# Contacts between a minibinder and an HPr family phosphocarrier protein

The starting design, a 92-residue minibinder, rested its second and fifth helices against an HPr family phosphocarrier protein from Eubacteriales. All structures and binding outcomes described here were computed, and none was measured.

Target sequence: MKQLEFTIVDPLGIHARPAGQLCKAVGTMGSAVKLAAGEKEVDARRIMSVMGLGIKGGATVRFTLEGESEEADAEKLAATLQEIGLV

Starting design: SLVERKGRRAVRILRRAFAEIQRRRPGADIFDVAEDVLEEVLKSGEIRRLASAREMKEIVEDYAKLVRSELDRIIPLLLSVLHWMFEEEENQ

Folding the sequences together gives this model.
Amino acid sequence: MKQLEFTIVDPLGIHARPAGQLCKAVGTMGSAVKLAAGEKEVDARRIMSVMGLGIKGGATVRFTLEGESEEADAEKLAATLQEIGLV
Amino acid sequence: SLVERKGRRAVRILRRAFAEIQRRRPGADIFDVAEDVLEEVLKSGEIRRLASAREMKEIVEDYAKLVRSELDRIIPLLLSVLHWMFEEEENQ
């Protein structure tokens, strides 16, 4: 199990475009990936569930990755978040 | 306008799908239902045949300030996701 924490720097938070880019990237991973904000945790492959977290700019979020490729997927996730401008 | 008519039709399609899925899954979280709606409309292709990515962008902009009931908050989000997906397809 691999857990990563990030602060969202996009002033609009995780809105449709970055949510779609994130979910697309997660969809290529072998790991189970969950995204949490506060007490709510969702499957990071499900774009409407991610949108339902209501993540705003400045929020701290946590990803949990679980699988044989979780370490490589965690590195890919961090790179993806930076590339799309979420972090 | 043509885009206005397409927007009203897209919203009717989404509302109908919401109603059907909520009947099948009473008590389900509304965003989980929205995900099921998204999957269903993408599979059917009904909205894809209705509007291009550019037209979907205009539809989203028209509905960005809707007064929010629970469903009316989610419809603009669904339209925004559809816009992004259509844009990705057209830019391949």

Residues below belong to the binder unless assigned to the target. On helix 2, F31 lay against target M48 and G52, and A34 against target M48. E35 leaned on target R46 and M48 while hydrogen-bonding to the backbone of target I47 and M48. D32 hydrogen-bonded to target S49, and salt bridges joined D36 to target R46 and the loop residue D29 to target K40.

On helix 5, L77, L78 and V81 met target M51, M48 and I47, respectively. W84 covered target R17, G20 and Q21, while E87 paired with target R17 and E88 with target K24. Each mutant was compared with its parent, the best design up to that point.

## The surface around target M48

The mutant Q22R+E35N+D62N+L77N outperformed the starting design in silico and became the parent. N35 kept the hydrogen bond to the backbone of target M48, gave up the one to target I47, and replaced D32 as the partner of target S49. N77 still lay against target M51, and positions 22 and 62 had no lasting target contact. A short amide that both donates and accepts hydrogen bonds may suit position 35, although no swap was tested alone.

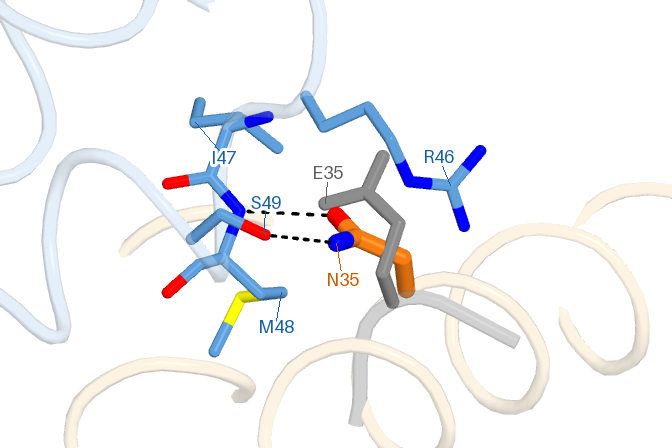
E35N beside target R46, I47, M48 and S49, with the old side chain gray, the new one orange and target residues blue. Here and below, any dashes link polar atoms that lie close in one sampled model; a bond that most other predictions lack is treated as absent in the text.

F31Y+L38R+L78A was predicted to diminish binding sharply, and no reliable complex emerged. In the parent, F31 and L78 both touched target M48, while L38 grazed target I47. Trimming one leucine and adding a hydroxyl and a charge probably made a poor match for this nonpolar patch.

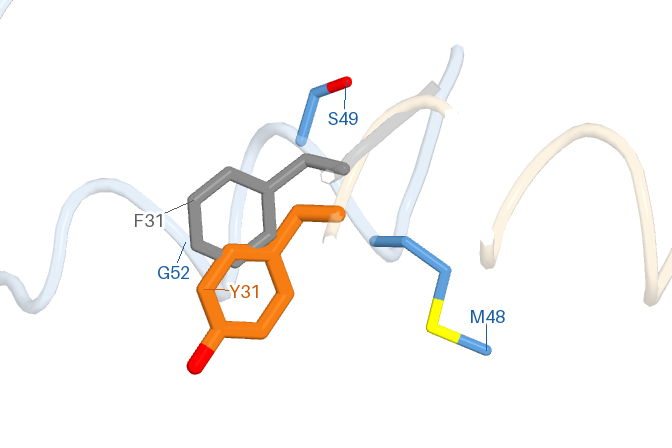
F31Y with target M48, S49 and G52.

F31Y+D32Q+E39R+L78F was expected to be a weaker binder than the parent. F78 preserved the contact with target M48, but Y31 retained only target G52, and Q32 lost the aspartate's faint contacts with target R46 and S49. R39 put a positive charge near target R46, where an acid had been, suggesting repulsion.

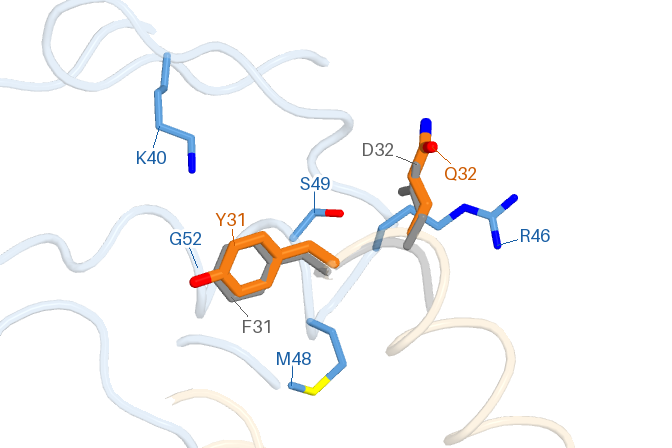
F31Y+D32Q near target R46, M48, S49 and G52.

A large predicted loss followed F31L+A34P+V81I+E88D. The mutant could not be placed with confidence, so its contacts were unknown. Proline lacks a backbone amide hydrogen and may have distorted helix 2 where A34 had met target M48. The other swaps reshaped two nonpolar contacts and shortened the acid that, in this parent, paired with target R17.

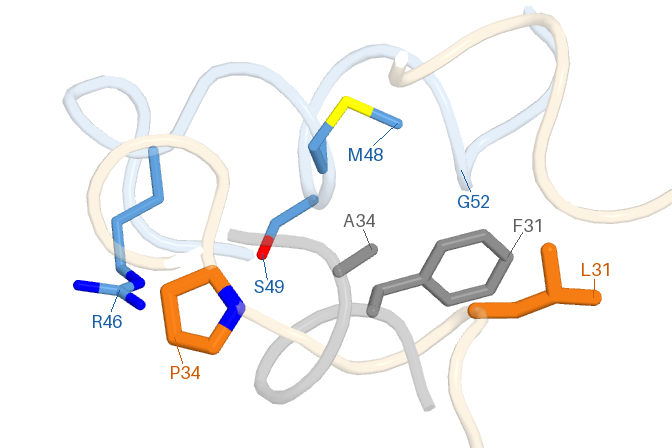
F31L+A34P overlaid on the parent's pose, with target R46, M48, S49 and G52.

With R16K+A64R+I74V, the modelled interaction became much stronger, and all three swaps were carried forward. Positions 16 and 64 made no persistent target contact, and V74, like the isoleucine, only brushed target M48. New contacts appeared elsewhere: F31 reached target M51, V81 reached target M48, and D32 formed a salt bridge with target R46. The helices may have settled differently, but the swapped residues' own contacts did not explain the gain.

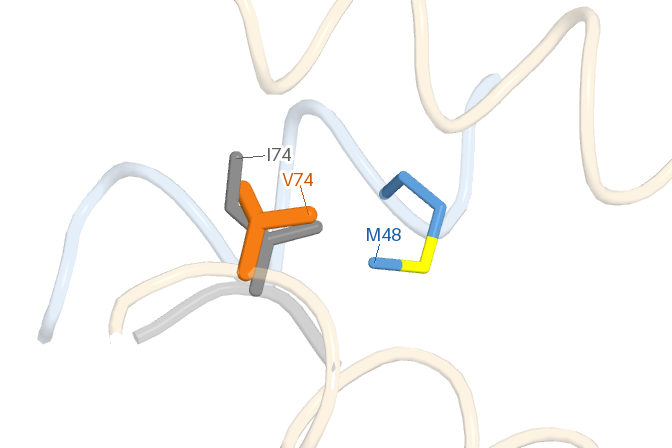
I74V next to target M48.

## The nonpolar centre and target R17 and R46

F31Y+E87R underperformed the new parent by a wide margin in silico. Y31 lost the contact with target M51, and D32 traded its salt bridge with target R46 for a hydrogen bond to target S49. Reversing the charge at position 87 removed a salt bridge with target R17, so both packing and electrostatics may have suffered.

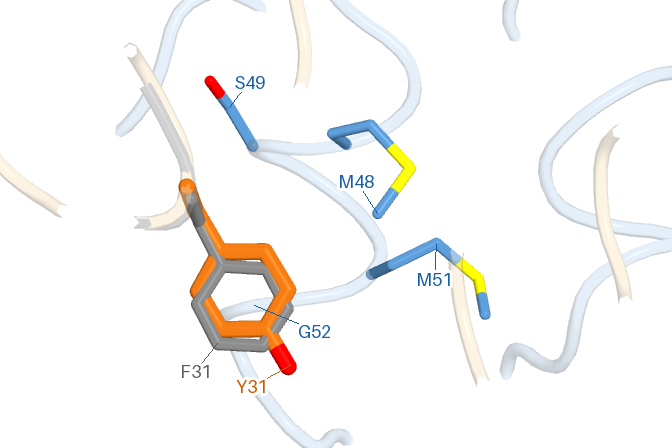
F31Y among target M48, S49, M51 and G52.

F31V+A34I+W84D was expected to be a far weaker binder and yielded no dependable structure of the complex. It removed two aromatic side chains, one from target M48, M51 and G52 and the other from target R17 and G20. Glycine leaves an open surface on which a ring can lie, and valine and aspartate were probably too small to cover these sites.

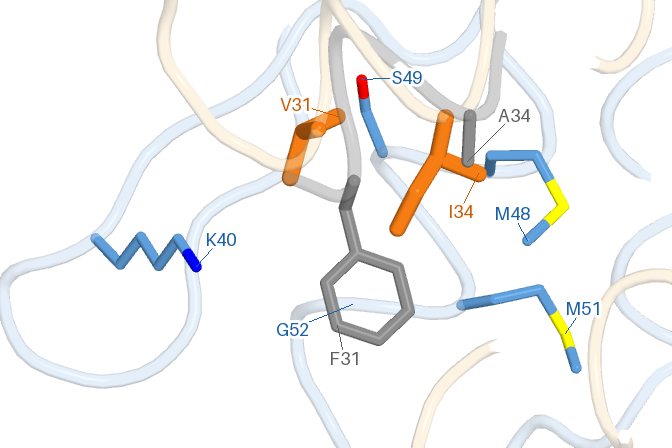
F31V+A34I superimposed on the parent's pose, near target M48, M51 and G52.

The modelled interaction weakened greatly with D32E+N35K, whose position on the target was uncertain. D32 had paired with target R46, and N35 had hydrogen-bonded to target M48 and S49. Lysine cannot accept hydrogen bonds through its charged side chain and would sit near the target's arginine, making it a plausible cause.

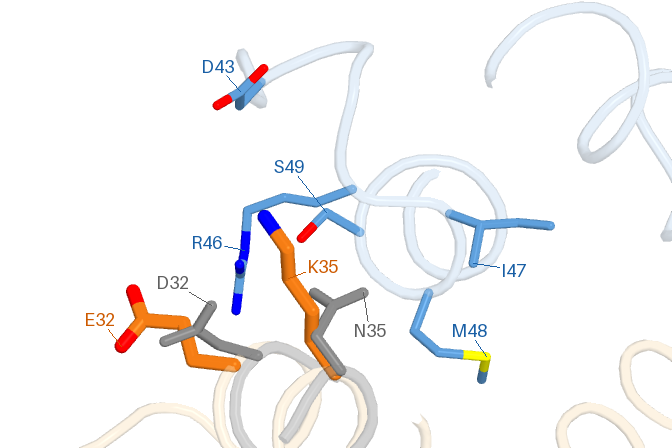
D32E+N35K laid onto the parent's pose, with target R46, I47, M48 and S49.

F31Y+D36Y+L78V brought a steep predicted loss. Y31 and V78 kept their predecessors' partners, and L38 gained contact with target M48. However, Y36 only skimmed target R46, which lost its salt bridges to both positions 32 and 36. Retaining the nonpolar contacts apparently did not suffice.

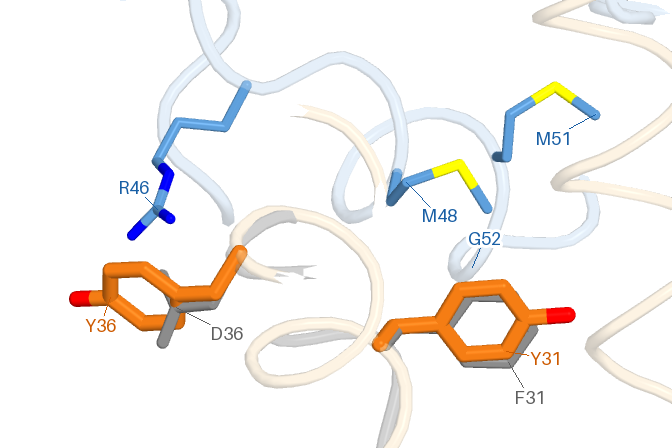
F31Y+D36Y with target R46, M48, M51 and G52.

F31T+A34Y was predicted to diminish binding severely, and no trustworthy arrangement was found. Threonine offered much less surface than the ring that had spanned target M48, M51 and G52, while tyrosine may have crowded the space where A34 had fitted.

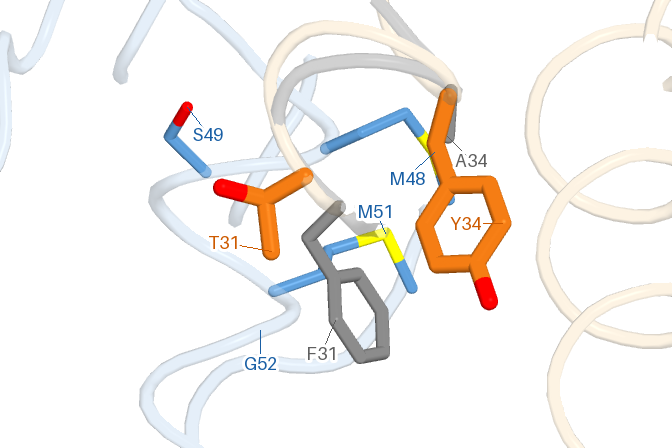
F31T+A34Y beside target M48, S49, M51 and G52.

## The stretch from target R46 to G52

I30S+D32E was predicted to boost binding and became the parent. Neither residue at position 30 contacted the target steadily. The longer E32 hydrogen-bonded to target S49 instead of pairing with target R46, and R73 gained a hydrogen bond to the backbone of target G52. The two swaps could not be separated, but tolerance of E32 here pointed to lysine as the likelier problem in D32E+N35K.

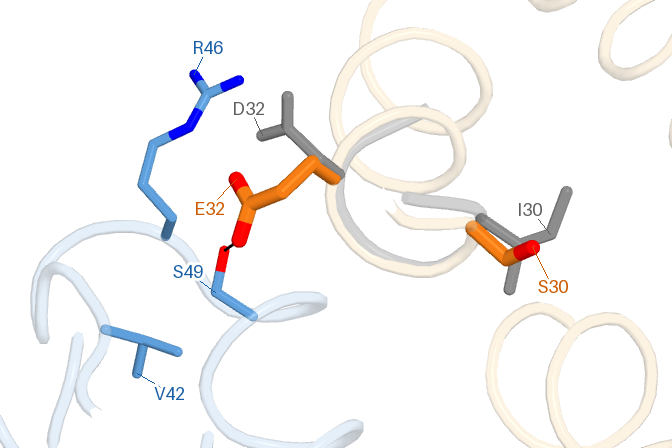
I30S+D32E with target V42, R46 and S49.

F31W+N35D+V41I+E88D underperformed in silico. D35 added a salt bridge with target R46 and backbone hydrogen bonds to target I47 and S49, D88 switched from target R17 to K24, and W84 reached target Q21. Position 41 stayed out of contact. Meanwhile, W31 missed target M51, and the hydrogen bonds from E32 and R73 disappeared. The added contacts seemingly failed to offset these losses.

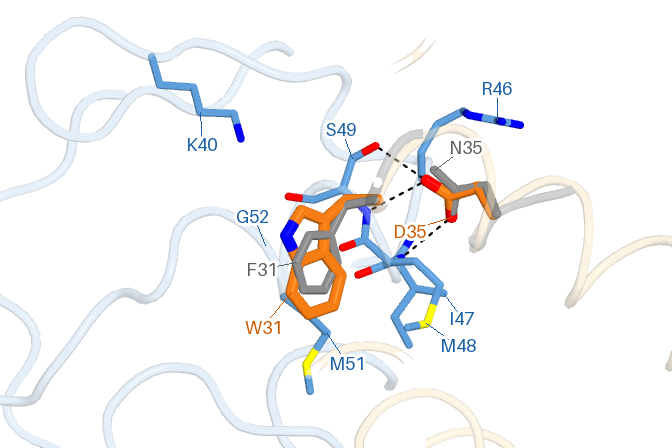
F31W+N35D near target R46, I47, M48, S49, M51 and G52.

For N35W+N77Y+V81I, the predicted loss was large, and the binding mode was left unresolved. All three swaps enlarged residues that had already touched the target between R46 and M51, so crowding was a reasonable explanation. Tryptophan was also unlikely to reproduce the hydrogen bonds of N35.

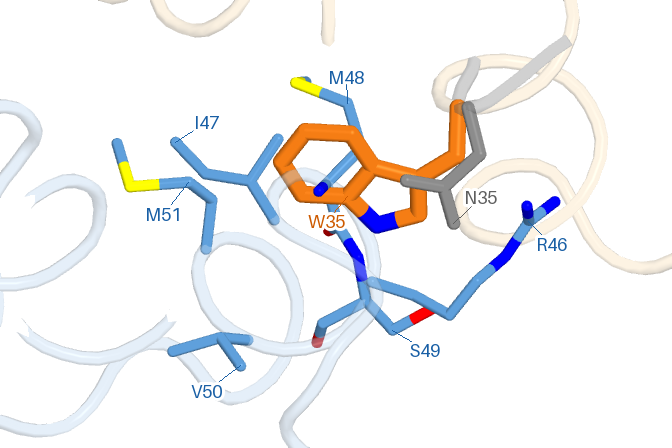
N35W placed on the parent's pose, alongside target R46 through M51.

F31L+V74M made the modelled interaction much weaker. M74 remained marginal to target M48, whereas L31 lay against target S49 and G52, having lost target M48 and M51. The D29 salt bridge, the R73 hydrogen bond and the contact of V81 with target M48 also vanished. This suggested that position 31 needed a particular shape as well as hydrophobicity.

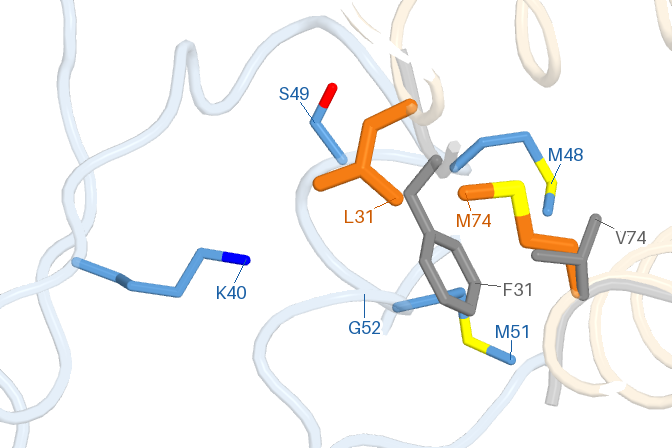
F31L+V74M with target K40, M48, S49, M51 and G52.

E32S+N77F+V81L was expected to be a much weaker binder, and no convincing complex was obtained. The bulkier helix 5 residues may have fitted poorly against target I47, M48 and M51, and serine may have been too short to reach target S49.

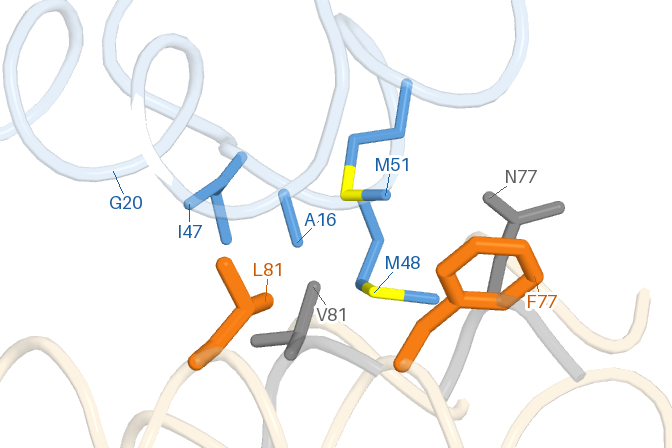
N77F+V81L near target A16, G20, I47, M48 and M51.

F31I+E32Q+E87D underperformed heavily in silico. I31 touched target M48 and S49 but no longer target M51 or G52. Q32 lost the hydrogen bond to target S49, and the shorter D87 no longer paired with target R17. D29, R73 and V81 shed the same contacts as in F31L+V74M, consistent with the ring at position 31 helping to seat the wider interface.

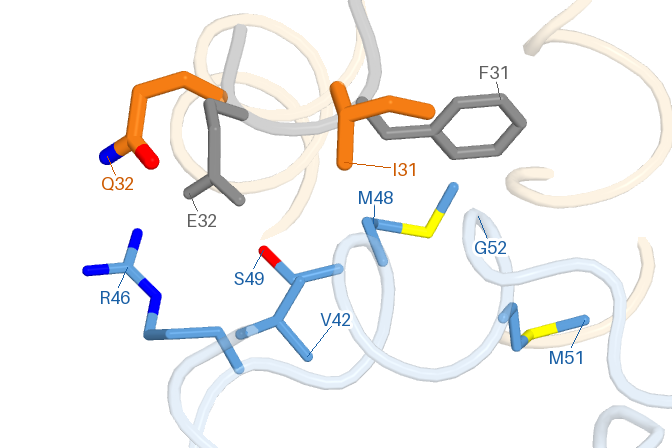
F31I+E32Q beside target R46, M48, S49, M51 and G52.

## The interface as a whole

The best design combined Q22R+E35N+D62N+L77N, R16K+A64R+I74V and I30S+D32E. Its interface was modelled with confidence, and it was expected to be a far stronger binder than the starting design.

Final design: SLVERKGRRAVRILRKAFAEIRRRRPGADSFEVANDVLEEVLKSGEIRRLASAREMKEIVENYRKLVRSELDRVIPNLLSVLHWMFEEEENQ

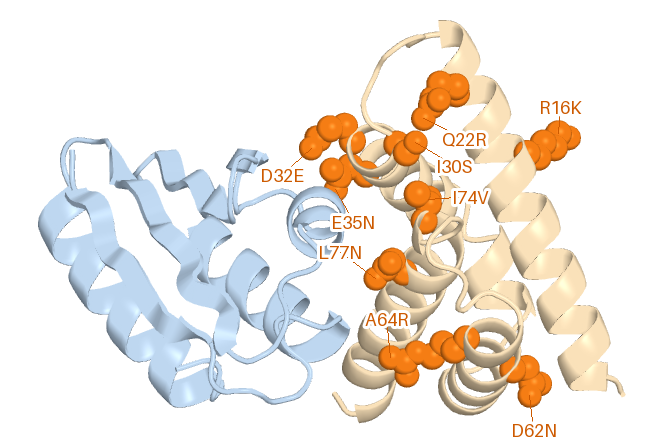
The final complex, with the target pale blue, the binder pale orange and side chains that differ from the start shown as orange spheres.

The predictions favored a close-fitting cover over target I47, M48, M51 and G52, made of phenylalanine at 31, alanine at 34, leucine at 78 and valine at 81, with a compact asparagine at 77. A second aromatic residue, W84, lay over target R17 and G20. Around this centre, they favored a short hydrogen-bonding amide at 35, glutamate at 32 for target S49, and R73 for the backbone of target G52. Acids faced the target's basic residues: D29 at target K40, D36 at target R46, and E87 and E88 at target R17.

The predictions argued against replacing F31, even with another aromatic residue, against proline or bulk at 34, against larger side chains at 35, 77 and 81, and against positive charge near target R17 or R46. Because every mutant carried several swaps, each of these preferences remained an inference from combinations.